Mutating an antibody Fv against a Verrucomicrobiota protein

The target is a gamma-butyrobetaine hydroxylase-like N-terminal domain-containing protein from Verrucomicrobiota.

Target sequence: MPPFPLPLSPQSVAVMGNELAISWNDGEEQYLPLSSLRIACPCATCAGEPDVMGQTSLIRKTLTPESFLLKSYEFVGGYALQFQWNDGHRTGIYSYSYLRDLQK

Starting Fv, numbered sequentially along each chain: VH: QITLKESGPTLVKPTQTLTLTCTVSGFSLTDNNVHWIRQPPGKALEWLGVIYTLGSTDYNAAFMSRLTITKDNSKNQVVLTMNNMDPVDTATYYCAREHETSFATDYWGQGTLVTVSS VL: DIQMTQSPSSLSASVGDRVTITCKASQDIYKFLAWYQQKPGKAPKLLIYDASKRYTGVPDRFSGSGYGTDFTFTISSLQPEDIATYFCQQDLEYPLTFGQGTKLEIK

Backbone model:
Amino acid sequence: MPPFPLPLSPQSVAVMGNELAISWNDGEEQYLPLSSLRIACPCATCAGEPDVMGQTSLIRKTLTPESFLLKSYEFVGGYALQFQWNDGHRTGIYSYSYLRDLQK
Amino acid sequence: QITLKESGPTLVKPTQTLTLTCTVSGFSLTDNNVHWIRQPPGKALEWLGVIYTLGSTDYNAAFMSRLTITKDNSKNQVVLTMNNMDPVDTATYYCAREHETSFATDYWGQGTLVTVSS
Amino acid sequence: DIQMTQSPSSLSASVGDRVTITCKASQDIYKFLAWYQQKPGKAPKLLIYDASKRYTGVPDRFSGSGYGTDFTFTISSLQPEDIATYFCQQDLEYPLTFGQGTKLEIK
């Protein structure tokens, strides 16, 4: 399989203070505030989850202080990160391209 | 050692309010989420709700109109209050600690059987 | 709500046998599935989380696999102390929901 260019993927992911630090396989480094990451959650509850793009409605979880505390993260299927927030929210699946397009 | 222990009445009359206290030891309520789960005799476990480290809660929609979970971090206590009890609410009630890297529950109390009967 | 369907509802096996229990979710839950053991009169014990990760102190004869909607729990060599009911739980979304359980007996 001759993929060209290589699929975007992280080489490392770490929580640094109040930011998520990502080193990408193309040499870019990205620092995402955890608060921005939470607000940008792409799941159906937060933003109309794209698994059903044409049938989504606006659904928003009421945010609390725990909503901005990151409990953990996991890699999903080699294409995304899933974040587990301390308010029990865990349904957001952030593709690597989605994460990369989040700035500032 | 990590422990959770449920305490409260074991017999409640229909329409009365149930109050159960979960006393925890070996971990801090400021760092750990705690769930309430019940098991009716011979039936599957039913999740009731969770209280988070900073005091926010989420409830099973089937119970949320009559269910309240509160806590006191300094007393290591989580309190379940369930209004308008009915015989169908007869079950063993557990409090359980949320696992550090998942939303499963790794430490459970011994459980307390609550019977709702006239 | 996400329904969890276990099979079989009960089974009987001999010491040393390989035991397999399945759990099906009514929708994609990715890897967000746990397995518990409950002995009569006792609280459940966590065995497996994230479909395949063994919880601390759990013997290596217990394992899990699966992704999406179909999950499998295996005891590689059944021991006398493994008499219990086993059940799965999805932890993707609220309400957290449990399978009805599989009662395991030893011949």

All structures and binding effects here are computed estimates, untested by experiment.

What does light-chain p.Asp91Trp do to affinity for the target?

Prediction: It raises it, and this variant becomes the incumbent, the design to beat. In CDR-L3, the Asp91 backbone hydrogen-bonds to target Arg90, which tryptophan only grazes. Heavy-chain Asn33 gains a bond to the target Asn86 backbone, while light-chain Phe32 leaves target Gln82. These shifts do not clearly explain the gain.

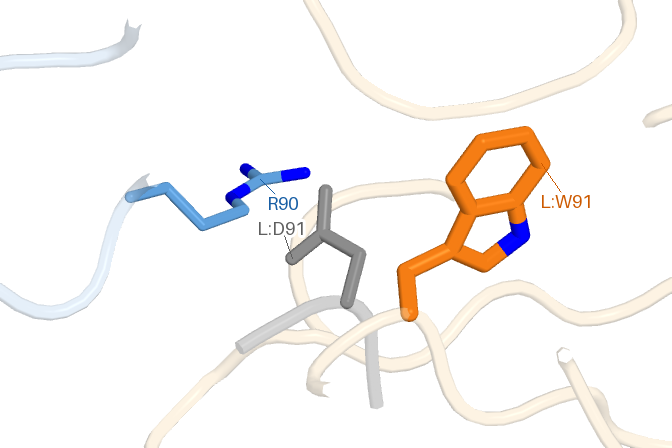
Light-chain p.Asp91Trp beside target Arg90, with the old side chain gray, the new orange and the target blue. These views use one predicted model apiece and draw its polar contacts as dashes; the text follows the consensus of the predictions, so the two can differ.

Does a variant with heavy-chain p.Tyr52Trp and p.Thr53Ser retain, exceed or fall short of the incumbent's binding?

Prediction: It falls far short. In CDR-H2, Tyr52 rests against target Glu66, Asn86 and Asp87, and Thr53 hydrogen-bonds to that same Asn86. The variant cannot be placed reliably on the target, and neither mutation can be blamed alone.

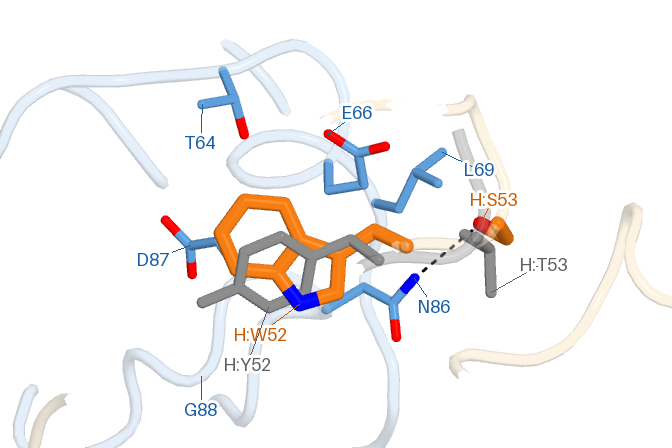
Heavy-chain p.Tyr52Trp and p.Thr53Ser near target Glu66, Asn86 and Asp87.

So if we combine heavy-chain p.Tyr52Trp with light-chain p.Trp91Asp and p.Tyr94His, does binding go down?

Prediction: No, it goes up, and all three mutations carry forward. Heavy-chain Trp52 lies against target Glu66 and Asp87, bonding to the target backbone at Asn86 instead of Asp87. The restored light-chain Asp91 forms a salt bridge with target Arg90, while light-chain His94 gives up tyrosine's marginal contacts. This round cannot divide the credit, but it shows that Trp52 can be accommodated.

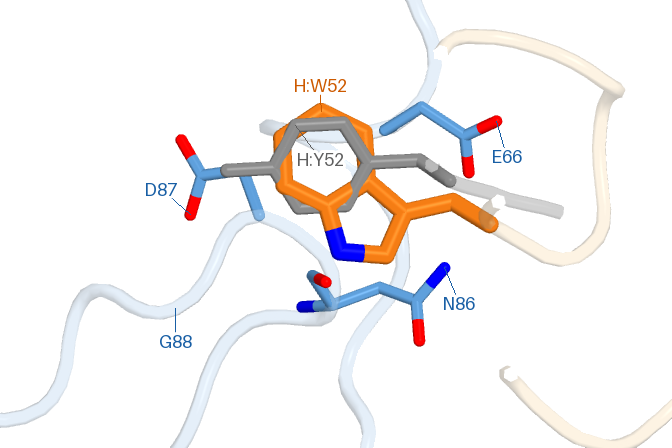
Heavy-chain p.Tyr52Trp with target Glu66, Asn86, Asp87 and Gly88.

How would you characterise the impact of heavy-chain p.His99Gly and p.Thr105Asp on the bound state?

Prediction: It is stabilised, giving a new incumbent. In CDR-H3, position 99 keeps its backbone hydrogen bond to target Lys71, and position 105 has no lasting contact before or after. Elsewhere, some polar contacts form and others break. The benefit may come indirectly, through the loop's shape.

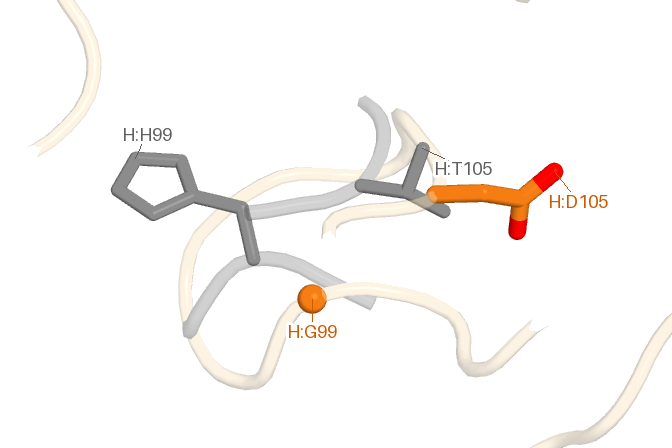
Heavy-chain p.His99Gly and p.Thr105Asp, with no target residue near enough to draw.

Relative to the incumbent, is a variant with heavy-chain p.Phe103Trp and light-chain p.Phe32Arg a tighter or a looser binder?

Prediction: Much looser, with no dependable bound arrangement. Heavy-chain Phe103 nestles among target Lys71, Gln84, Gly88 and Arg90, and light-chain Phe32 also leans on that arginine. A larger ring may crowd the site, or the new positive charge may repel it.

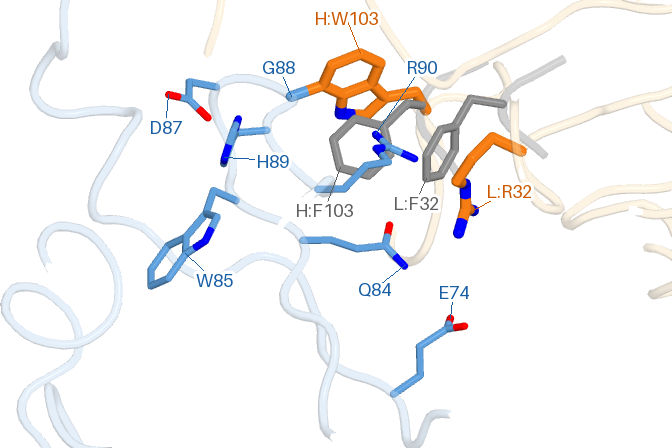
Heavy-chain p.Phe103Trp and light-chain p.Phe32Arg near target Glu74, Gln84, Gly88 and Arg90.

What does heavy-chain p.Trp52Tyr alone do to affinity?

Prediction: It lowers it, so Trp52 stays. Both rings sit against target Glu66 and Asp87, and tyrosine even adds a hydrogen bond to the Asp87 backbone. Tryptophan's broader surface is plausibly worth more here than that bond.

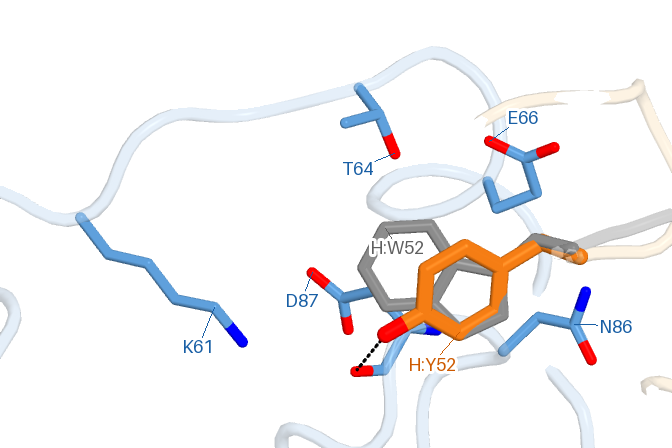
Heavy-chain p.Trp52Tyr beside target Glu66, Asn86 and Asp87.

With heavy-chain p.Thr53His, p.Ser56Val and p.Ser102Trp, does binding match, exceed or fall short of the incumbent's?

Prediction: It falls short by a wide margin. His53 trades a hydrogen bond with target Asn86 for contact with target Leu69. Val56 touches target Thr64 and Glu66 but loses serine's hydrogen bonds to the glutamate. Trp102 loses the backbone bond to target Lys71. Bulk seems a poor substitute for these polar contacts.

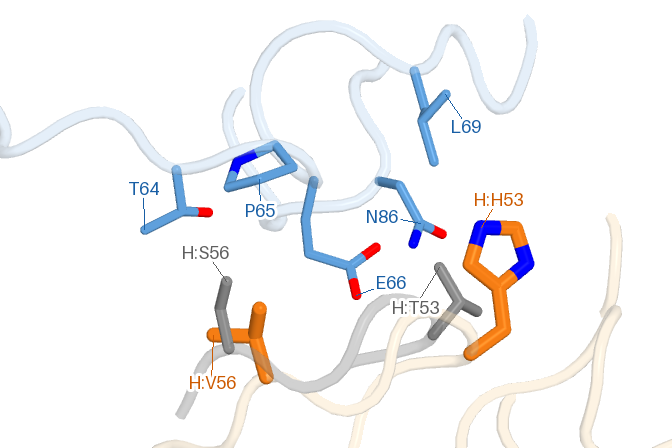
Heavy-chain p.Ser56Val and p.Thr53His near target Thr64, Glu66, Leu69 and Asn86.

If we introduce heavy-chain p.Gly55His, p.Glu98Tyr and p.Phe103Asp, does binding go down?

Prediction: Yes, it drops sharply, and no trustworthy complex emerges. In the incumbent, the Gly55 backbone bonds to target Glu66, and Glu98 pairs with target Lys71. Removing that salt bridge along with the Phe103 ring probably undermines CDR-H3, though His55 may also contribute.

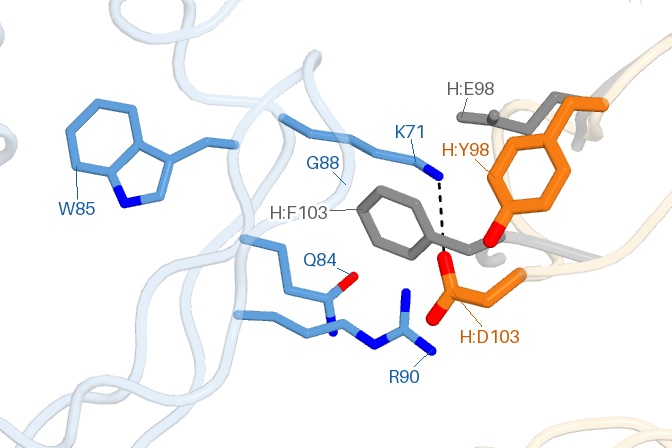
Heavy-chain p.Phe103Asp and p.Glu98Tyr near target Lys71, Gln84 and Arg90.

How does heavy-chain p.Gly55Ala affect the bound state?

Prediction: It is essentially unaltered, and the incumbent stays. Alanine keeps the hydrogen bond to target Glu66. That bond uses the binder's backbone, and there appears to be room for a methyl group.

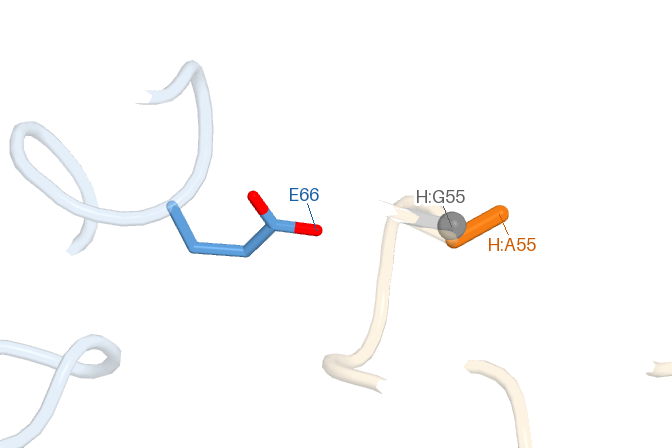
Heavy-chain p.Gly55Ala beside target Glu66.

Is the heavy-chain p.Trp52Lys variant tighter or looser than the incumbent?

Prediction: Far looser. Lysine keeps contact with target Glu66 but loses target Asp87, and forms a salt bridge with neither. Although both neighbours are acidic, the site seems to prefer a broad ring to a flexible positive side chain.

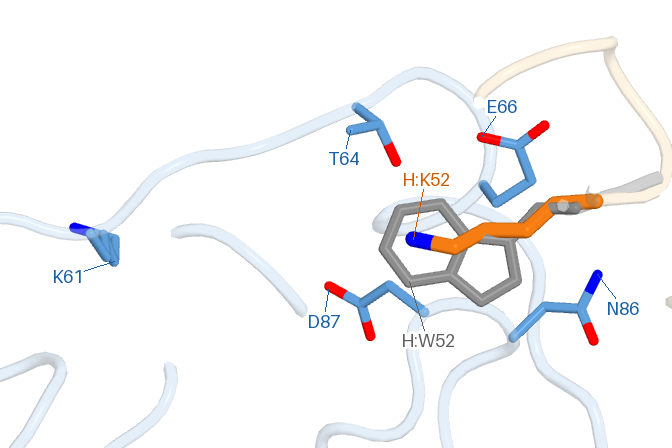
Heavy-chain p.Trp52Lys near target Lys61, Glu66 and Asp87.

What do heavy-chain p.Leu54Val, p.Ser56Ala and p.Glu100Ala do to affinity?

Prediction: They lower it greatly. Leu54 covers target Pro65, Glu66 and Leu69, whereas the shorter valine reaches only Glu66. Ala56, lacking a hydroxyl, loses serine's hold on target Thr64 and Glu66. Position 100 merely brushes target Lys71 either way, so the CDR-H2 losses are the likelier cause.

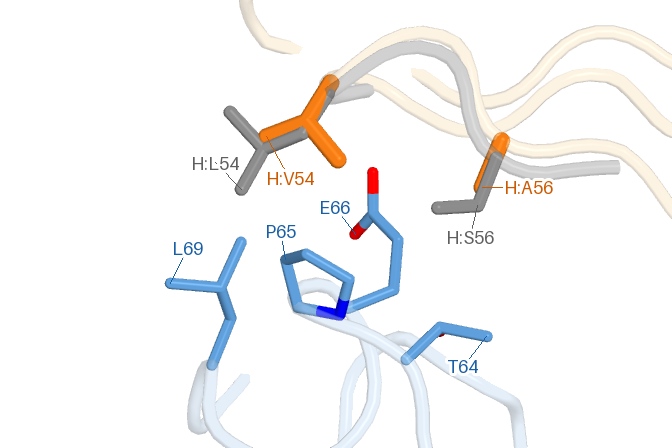
Heavy-chain p.Leu54Val and p.Ser56Ala with target Thr64, Pro65, Glu66 and Leu69.

Does pairing heavy-chain p.Trp52Tyr with p.Leu54Tyr retain, exceed or fall short of the incumbent's binding?

Prediction: It falls short. Tyr52 still meets target Glu66 and Asp87, but Tyr54 misses target Leu69, and neighbouring Ser56 loses target Thr64 and its backbone bond to target Glu66. Since p.Trp52Tyr alone is already unfavourable, the cost of Tyr54 is uncertain.

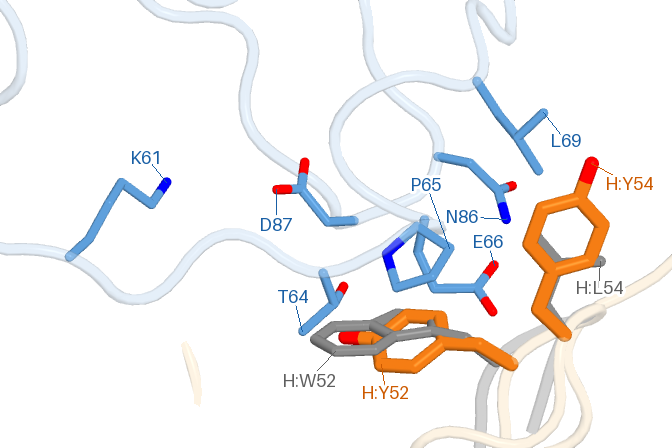
Heavy-chain p.Leu54Tyr and p.Trp52Tyr near target Pro65, Glu66, Leu69 and Asp87.

So with heavy-chain p.Trp52Asp and p.Phe103Gln plus light-chain p.Phe32Trp, does binding go down?

Prediction: Yes, steeply, and the variant's position is too uncertain to read contacts from. The heavy chain loses two interface rings, and Asp52 would bring negative charge toward target Glu66 and Asp87. Either change could hurt, obscuring the effect of light-chain Trp32 near target Arg90.

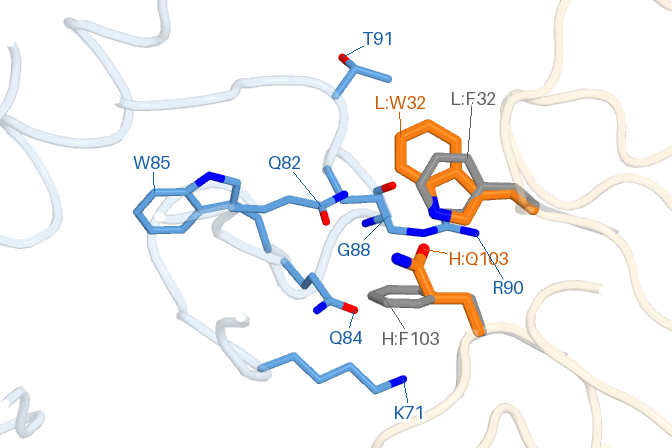
Heavy-chain p.Phe103Gln and light-chain p.Phe32Trp, overlaid on the incumbent's pose, near target Lys71, Gln84 and Arg90.

What impact do heavy-chain p.Asn33Arg and p.Ser102Asn have on the bound state?

Prediction: It is strongly destabilised. In CDR-H1, Arg33 preserves the hydrogen bonds to target Asn86 but puts positive charge beside target Lys71. Asn102 keeps serine's backbone bond to that lysine, making repulsion the more plausible explanation.

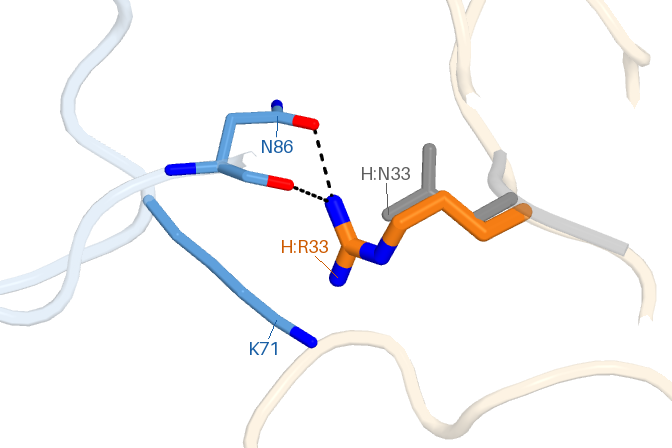
Heavy-chain p.Asn33Arg with target Lys71 and Asn86.

Do heavy-chain p.Gly99His and light-chain p.His94Lys make a tighter or a looser binder than the incumbent?

Prediction: A much looser one. Heavy-chain His99 keeps the backbone bond to target Lys71. Light-chain His94 only skims target Lys61, whereas lysine bonds to the target Asp87 backbone. Among other shifts, heavy-chain Asn33 and Ser56 lose hydrogen bonding to the target. Altered loop shape or positive charge near target Lys61 could be responsible, but this round cannot separate them.

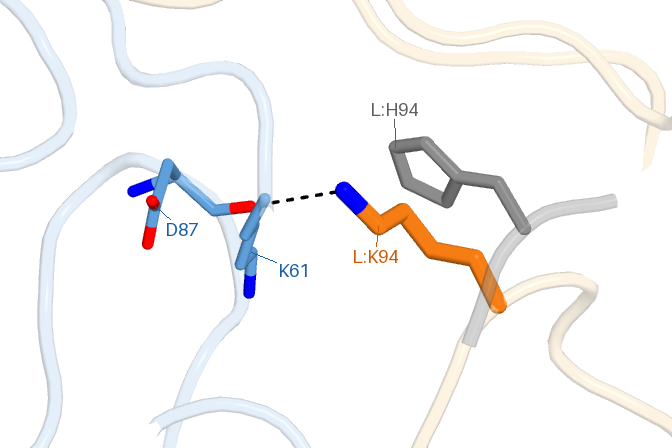
Light-chain p.His94Lys with target Lys61 and Asp87.

The best design overall comes from the fourth round, carrying heavy-chain p.Tyr52Trp, p.His99Gly and p.Thr105Asp with light-chain p.Tyr94His. It is predicted to bind far better than the starting Fv, with moderate confidence in the modelled interface.

Final design: VH: QITLKESGPTLVKPTQTLTLTCTVSGFSLTDNNVHWIRQPPGKALEWLGVIWTLGSTDYNAAFMSRLTITKDNSKNQVVLTMNNMDPVDTATYYCAREGETSFADDYWGQGTLVTVSS VL: DIQMTQSPSSLSASVGDRVTITCKASQDIYKFLAWYQQKPGKAPKLLIYDASKRYTGVPDRFSGSGYGTDFTFTISSLQPEDIATYFCQQDLEHPLTFGQGTKLEIK

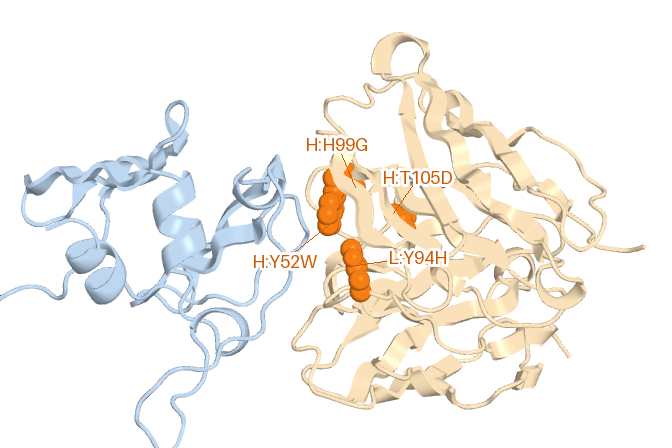
The whole final complex, with the target pale blue, the binder pale orange and side chains that differ from the start as orange spheres.

What, then, does this target want? On the heavy chain, the predictions favour tryptophan at 52 against target Glu66 and Asp87, leucine at 54 reaching target Leu69, glycine or alanine at 55, and small polar Asn33, Thr53 and Ser56 to bond with target Asn86 and Glu66. In CDR-H3 they favour acidic Glu98 opposite target Lys71, the Phe103 ring beside target Gln84 and Arg90, and Gly99 together with Asp105. On the light chain, the favoured design meets target Arg90 with Phe32 and Asp91, and target Glu74 with Lys31 and Lys53, though those lysines are never varied.

The predictions argue against charge at heavy-chain 52, a positive side chain near target Lys71, replacing heavy-chain Phe103, and stripping the CDR-H2 hydroxyls. Apart from heavy-chain 52 and 55, most of these preferences rest on combined mutations and are correspondingly less certain.